# Fitting a minibinder to PBS lyase

An exposed tryptophan marks this site on PBS lyase from Actinomycetes, offering a broad ring for a binder to lean on. Other aromatic side chains and many arginines line the surrounding helices.

The target sequence, possibly one domain of the protein: MNPQELAGRPVQEQRAAGRRLSQADLGEWAVAPVPEARSAVGYAMANVLPDGDPAPWDLVHRLVNDDDWTVREAATFGVRDALIAAYPVVVPGVRAWAGSTANDREHRAFLVVARQPSRQRPDAVAELTRMLRVPLSDPAPYVRKNVPFCLRYLARTHGRLLAGHLRAWAAEPDEWLQRACFGGLTDALAEAAPEAYPGIVATLRASEFRWVRAKAATV

The starting design, a helical minibinder of 64 residues: MNKDAKKAFKHFKEYMEDPEEFTEDEIESLFINYISLLSEFSDDEDDFKKDVKILKKVLKESLE

This is the structural model for those sequences.
């Protein structure tokens, strides 16, 4: 099988091809001109990263930062699956995304993997939620557009945990972080944390930032 | 509809060709992710709302 065979093929065939790639193929296909072949490497990370070998993380770094958004999405998909399967082995790599400096592609990838934490690992959800602090303050549109989808999901699935973080984030003197908090201020959050919800809103209404005060008045 | 939005619809439909490969949580996560991408690709709110309606229809048809 060669990289050209995936040109134009559907995402499920790209995933299937990724599962069949040898380790030698991963490096070759990660730089192939056909984006579907690079995506196959991204999907392959679901089975590769749990082994604990650090070398594939160089490929993950390339793919998460690929110029083609479909390749970035495939890499994020594969890493998310690996994180669920082998959290302790994989989490150091996703922590690096959350803490990256001025890298909107890595911050966006982290928002995607963090919003579906393992139901079987309550401590994983708590750790992933704490790591959101830096990506939530990233002003890049690629990140901003995903923030409400991440926080809405956490409000529905882990609303009490999220409410504790929103209270702290709303009080920080960081406008983009405060703006992000509105993505979590849903009916689901109010139901899960009725005692915390009014205090979060009150903090945002008292913000030093005009946009935040104006937005909080509509909640 | 721009080229990236069309590709996003194509990719989402391709994932949903076999929805039984995914849990309900995974389907929701994919749907949410593709709404986010459509938000990034849209220049105005009306086009975005129209695109979201189309994506919802694709999901509903795939689950039937």

Every structure and outcome here is computed, and none is measured. The binder's first two helices lie across the site and meet around that tryptophan, the target's Trp69. Each trial makes replacements in the best design so far, called the reference, and is compared with it.

## Trial 1: E14M and E21V

Binder Glu14, in helix 1, touches target Pro10 and hydrogen-bonds to the Val11 backbone, while loop residue Glu21 bonds to target Gln12 and Arg15. What happens if both turn hydrophobic?

Predicted affinity is lower, so the starting design remains the reference. Met14 rests against target Gly8, Pro10 and Val11, and Val21 against Gln12. This packing may not repay the lost polar bonds, though either replacement could be responsible.

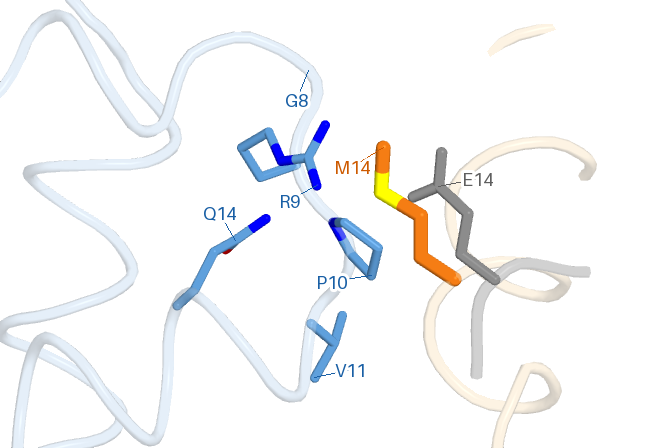
E14M beside target Gly8, Pro10 and Val11, with the old side chain gray, the new one orange and target residues blue. Throughout, dashed lines are the polar contacts of just the one model drawn; the text counts only contacts that most of the models share.

## Trial 2: F22Y and S36N

In the binder's loop, Phe22 leans on target Arg15; in helix 2, Ser36 hydrogen-bonds to target Asn146 and touches Phe149. How do slightly larger polar side chains fare?

The pair is predicted to be tolerated, ranking about the same, and is not kept. Tyr22 gains a hydrogen bond to target Arg15, while Asn36 keeps its packing but loses the bond to Asn146. Gain and loss may cancel.

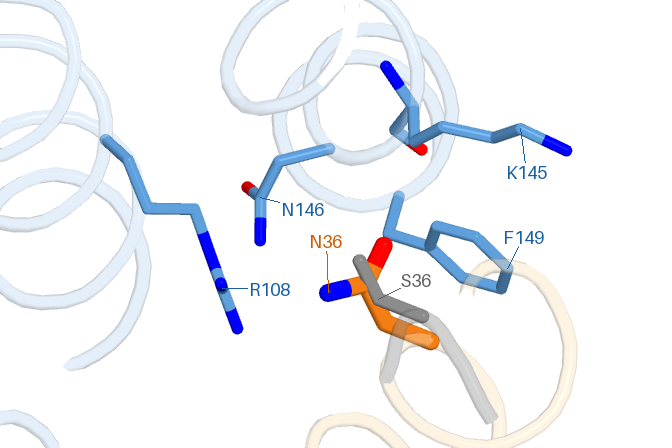
S36N with target Arg108, Lys145, Asn146 and Phe149.

## Trial 3: E14F

Binder Glu14 meets two nonpolar target residues, Pro10 and Val11, bonding to the valine's backbone. Does phenylalanine suit that spot?

This design ranks far lower and is dropped. Phe14 touches both residues, and its backbone bonds to target Gln12, which loses its bond to binder Glu21. A phenyl ring has no oxygen to accept the hydrogen bond from Val11, which is the likely cost.

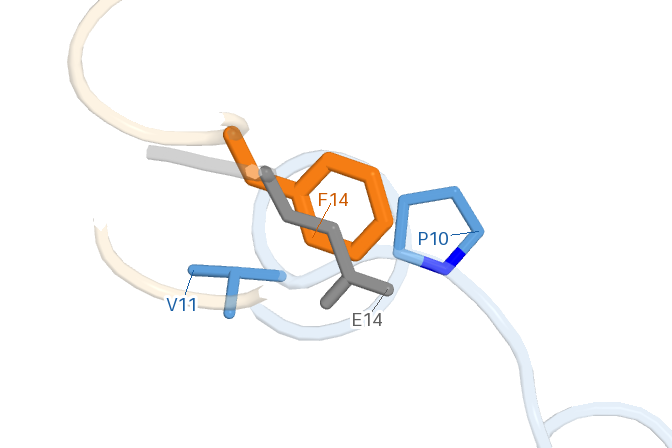
E14F next to target Pro10 and Val11.

## Trial 4: E21G and S36F

What if binder Glu21, partner of target Gln12 and Arg15, loses its side chain while Ser36, against target Asn146 and Phe149, gains a ring?

By the model, the variant is less likely to bind, and the reference stands. Gly21 makes no lasting contact. Phe36 reaches target Arg108 and Lys145 too, but gives up the serine's hydrogen bond, and binder Leu30 and Ile32 lose packing. The ring may prop helix 2 away from the surface.

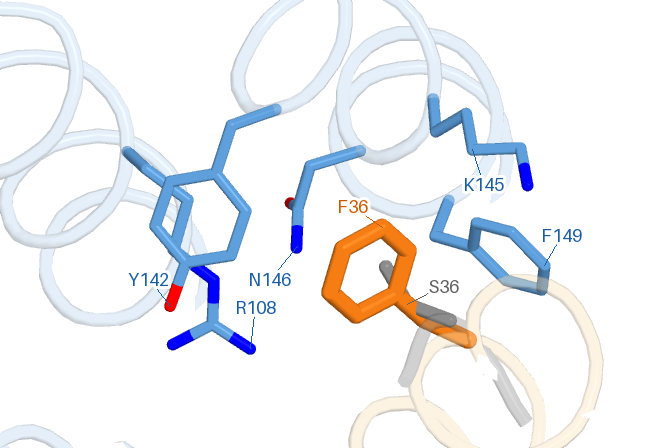
S36F among target Arg108, Tyr142, Lys145, Asn146 and Phe149.

## Trial 5: F22Y and F41Y

Binder Phe22 lies against target Arg15, and Phe41, at the end of helix 2, against target Trp69. What does a hydroxyl on each ring do?

Predicted affinity is far lower, and neither is kept. Tyr22 hydrogen-bonds to target Gln12 and Arg15, and Tyr41 still touches Trp69. Since F22Y is tolerated in trial 2, suspicion falls on F41Y, although the contacts show no clear cause.

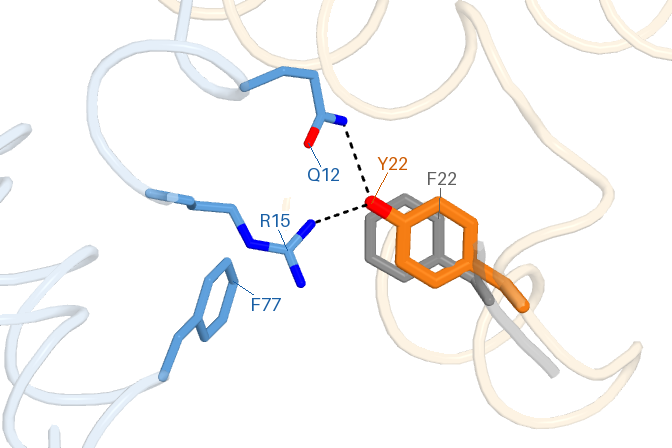
F22Y with target Gln12, Arg15 and Phe77.

## Trial 6: Y15D and E28Y

Tyr15 in binder helix 1 nestles against target Val11, Tyr43 and Phe77, hydrogen-bonding to Tyr43. Glu28 in helix 2 touches target Tyr153 and pairs with Arg156. Can ring and acid trade places?

The exchange is predicted to be very damaging and is discarded. The model cannot place the binder reliably, so new contacts are unknown. Putting a charge into a hydrophobic patch and removing a salt bridge could both contribute.

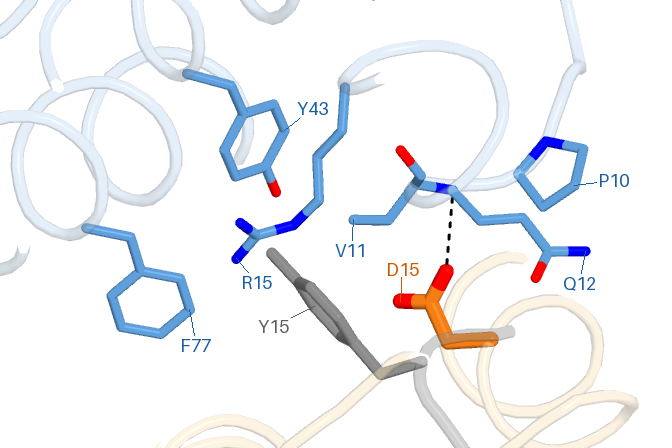
Y15D with target Val11, Arg15, Tyr43 and Phe77.

## Trial 7: E26Q and L37S

On binder helix 2, Glu26 sits near the like charge of target Asp81, and Leu37 covers target Trp69 and Glu73. What comes of neutralizing one and shrinking the other?

The design ranks far lower, leaving the reference unchanged. No dependable bound arrangement emerges. Serine probably cannot supply leucine's nonpolar surface beside the tryptophan, but E26Q may share the blame.

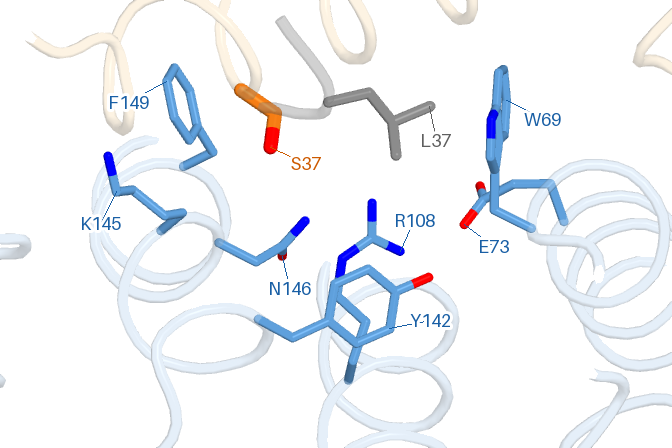
L37S laid onto the reference's pose, near target Trp69, Glu73 and Arg108.

## Trial 8: D25K and E26M

Early in helix 2, binder Asp25 forms a salt bridge with target Arg119, and Glu26 lies near target Asp81. How does the binder do without these acids?

It is far less likely to bind, by the model, and the pair is set aside. Its position on the target becomes uncertain. Lys25 would face an arginine, plausibly turning attraction into repulsion; the methionine's part is unknown.

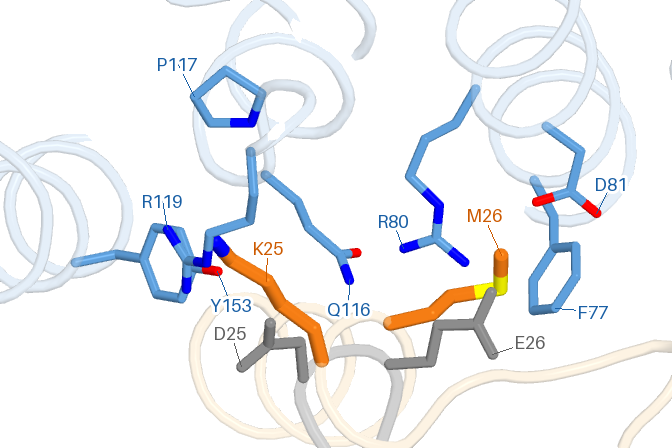
D25K and E26M laid onto the reference's pose, near target Arg80, Asp81, Gln116 and Arg119.

## Trial 9: E14Y and N33R

Binder Glu14 bonds to the target's Val11 backbone, and Asn33, midway along helix 2, to target Glu73. Do tyrosine and arginine suit these partners?

Predicted affinity falls sharply, so the reference holds. Arg33 forms a salt bridge with target Glu73 and a hydrogen bond to Thr76, but approaches the positive Arg115. Tyr14 loses the Val11 bond, as phenylalanine does. Either drawback might outweigh the gains.

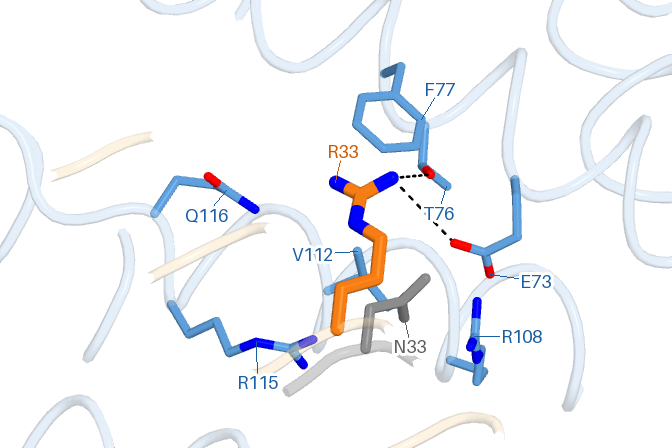
N33R among target Glu73, Thr76, Phe77, Val112 and Arg115.

## Trial 10: L30D and S39T

Along helix 2, binder Leu30 rests on target Phe77, and the backbone of Ser39 bonds to target Lys145. What follows when they become aspartate and threonine?

The variant ranks far below the reference and is dropped. With no trustworthy placement there are no contacts to read, but an acid against a phenyl ring seems a likelier problem than threonine's extra methyl group.

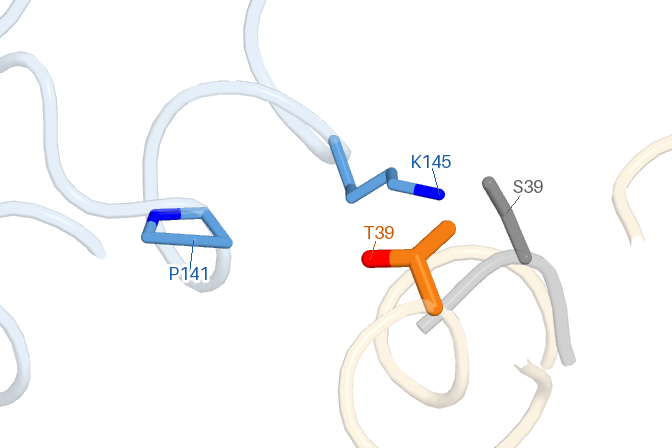
S39T laid onto the reference's pose, beside target Pro141 and Lys145.

## Trial 11: D4E and E14R

In helix 1, binder Asp4 hydrogen-bonds to target Trp69, and Glu14 to the target's Val11 backbone. What if the first lengthens and the second reverses charge?

Together they are predicted to be severely damaging and are not kept. The model finds no convincing complex. Arginine's side chain cannot accept the backbone hydrogen bond and may be repelled by this arginine-rich target, though D4E could matter too.

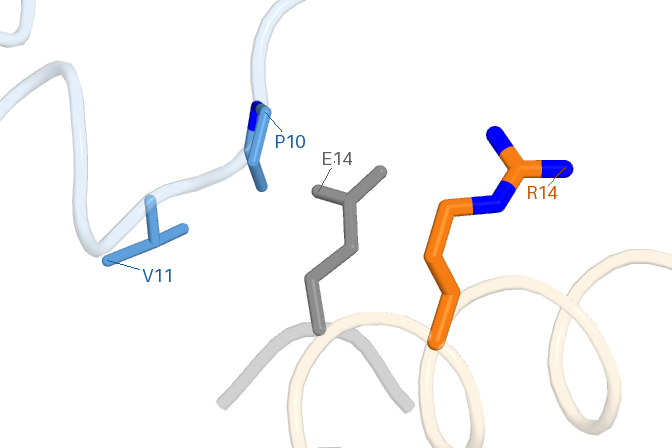
E14R with target Pro10 and Val11.

## Trial 12: K10L and Y15R

Binder Lys10, in helix 1, only grazes target Gly8, whereas Tyr15 sits against target Val11, Tyr43 and Phe77. How do leucine and arginine compare?

The design ranks lower, and the reference stays. Leu10 finds no stable partner. The new arginine still touches target Val11 and Phe77, but loses Tyr43 and nears the target's own Arg15. Lost aromatic packing and charge repulsion are plausible causes.

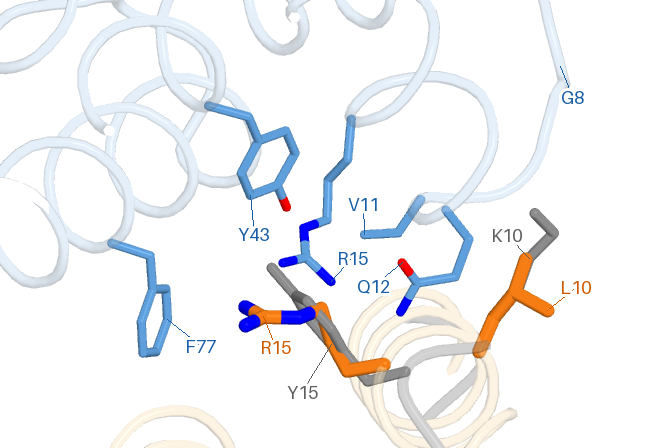
K10L and Y15R with target Gly8, Val11, Arg15, Tyr43 and Phe77.

## Trial 13: N33T

Binder Asn33 hydrogen-bonds to target Glu73 near the middle of the interface. What does threonine do there?

Predicted affinity is higher, and N33T enters the reference. Thr33 bonds to target Arg115 instead. A compact, neutral hydroxyl side chain seems to suit that arginine, where the long, positive one of trial 9 meets a like charge.

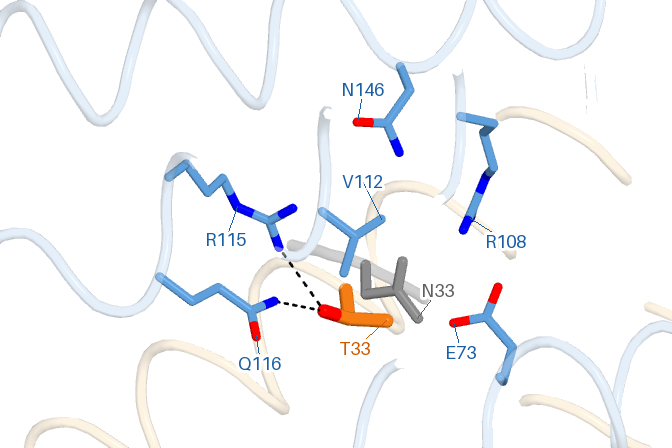
N33T with target Glu73, Val112 and Arg115.

## Trial 14: E26S and I35L

Binder Glu26 still lies near target Asp81, and Ile35, in helix 2, touches target Phe149. What results from removing the charge and reshaping the hydrophobic side chain?

By the model, binding is far less likely, so neither carries forward. Leu35 keeps the Phe149 contact, Ser26 has no steady partner, and the binder's loop gains salt bridges to target Arg15 and Arg19. These contacts do not explain the drop.

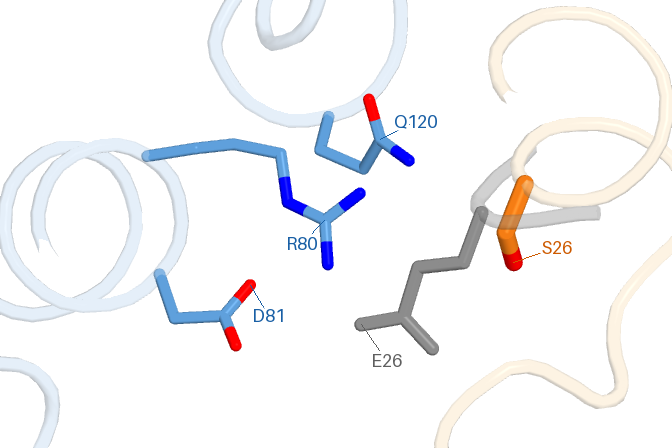
E26S near target Arg80, Asp81 and Gln120.

## Trial 15: E14Q and Y15W

Binder Glu14 holds the target's Val11 backbone, and Tyr15 covers target Val11, Tyr43 and Phe77. How do an amide and a larger ring fare?

The pair is predicted to be advantageous, and both join the reference. Gln14 preserves the backbone bond. Trp15 gives up the hydrogen bond to target Tyr43 but spreads onto Gln12 and Arg15, while binder Glu21 and Phe22 release that arginine. Broader packing may explain the gain, though neither replacement is tested alone.

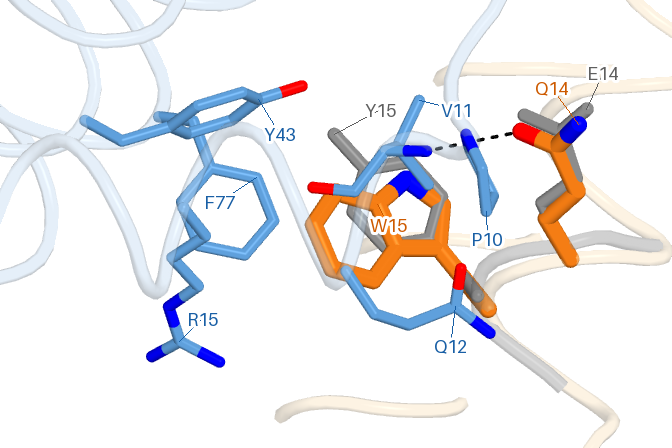
E14Q and Y15W with target Pro10, Val11, Gln12, Arg15, Tyr43 and Phe77.

## Trial 16: D43K and S62A

Neither binder Asp43, in a loop, nor Ser62, in helix 3, has lasting contact with the target. Does replacing them matter?

Predicted affinity is essentially unchanged, and the reference is retained. Lys43 and Ala62 also stay clear of the target, which probably explains why even a charge reversal is tolerated.

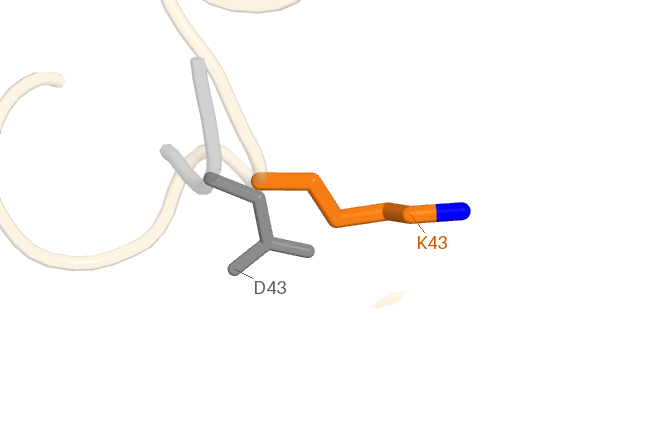
D43K, with no target residue near enough to draw.

## Trial 17: D18E and I35K

Binder loop residue Asp18 just brushes target Gln12, and Ile35 lies on target Phe149. What happens with a longer acid and a lysine?

The design ranks higher and becomes the reference. Glu18 remains marginal, and Lys35 keeps the Phe149 contact, presumably through its hydrocarbon stem, despite nearing the positive target Arg152. The contacts leave the gain unexplained, and neither replacement can take sole credit.

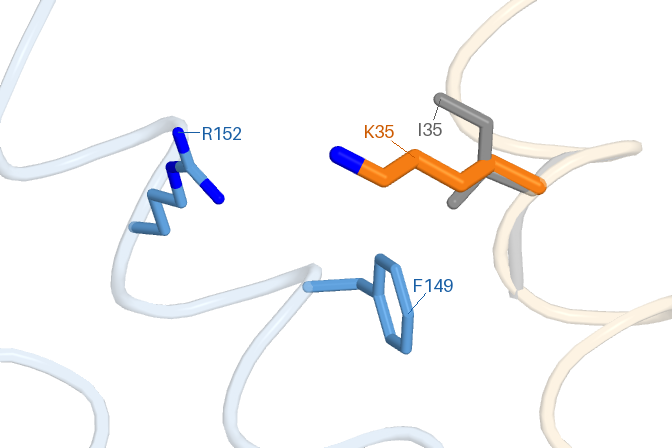
I35K beside target Phe149 and Arg152.

## Trial 18: F41I

Binder Phe41 sets its ring against target Trp69. How does isoleucine serve in its place?

Predicted affinity is lower, so phenylalanine stays. Ile41 hardly reaches the tryptophan, and a new hydrogen bond from binder Glu40 to target Asn146 apparently does not compensate. Reach and shape seem to matter here as well as hydrophobicity.

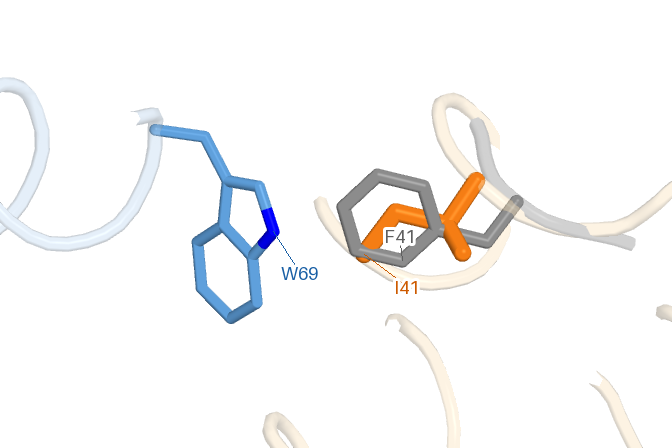
F41I next to target Trp69.

## What this target wants from a binder

The best design comes from trial 17 and carries E14Q, Y15W, D18E, N33T and I35K. It ranks far higher than the start, and its interface is predicted with confidence.

Its sequence: MNKDAKKAFKHFKQWMEEPEEFTEDEIESLFITYKSLLSEFSDDEDDFKKDVKILKKVLKESLE

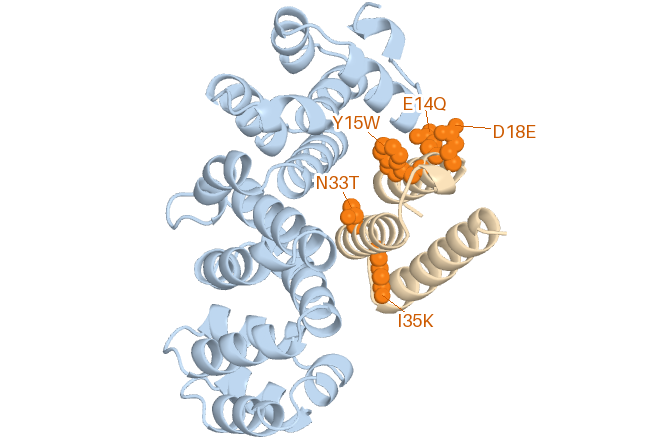
The final complex, with the target pale blue, the binder pale orange and side chains that differ from the start as orange spheres.

On binder helix 1, the predictions favor a hydrogen-bond acceptor at position 14 for the target's Val11 backbone, and a large aromatic at 15 over target Val11, Tyr43 and Phe77. They favor keeping target Trp69 enclosed by binder Asp4, Lys7, Ala8, Leu37 and Phe41, with the clearest evidence for phenylalanine at 41.

Along helix 2, they favor acids at 25 and 28 facing target Arg119 and Arg156, leucine at 30 on Phe77, threonine at 33 for Arg115, and a small polar residue at 36. Binder Ile32, never varied, and Lys35 rest on target Phe149. Of these preferences, only the threonine is isolated by a single replacement.

The predictions disfavor hydrophobic, aromatic or positive side chains at binder position 14, charges at 15 or 30, positive residues at 25 or 33, a bulky ring at 36 and serine at 37, though mostly in paired trials. Every variant that replaces binder Glu26 also ranks far lower, always alongside another replacement, so a nearby like charge is weak grounds by itself for changing a residue.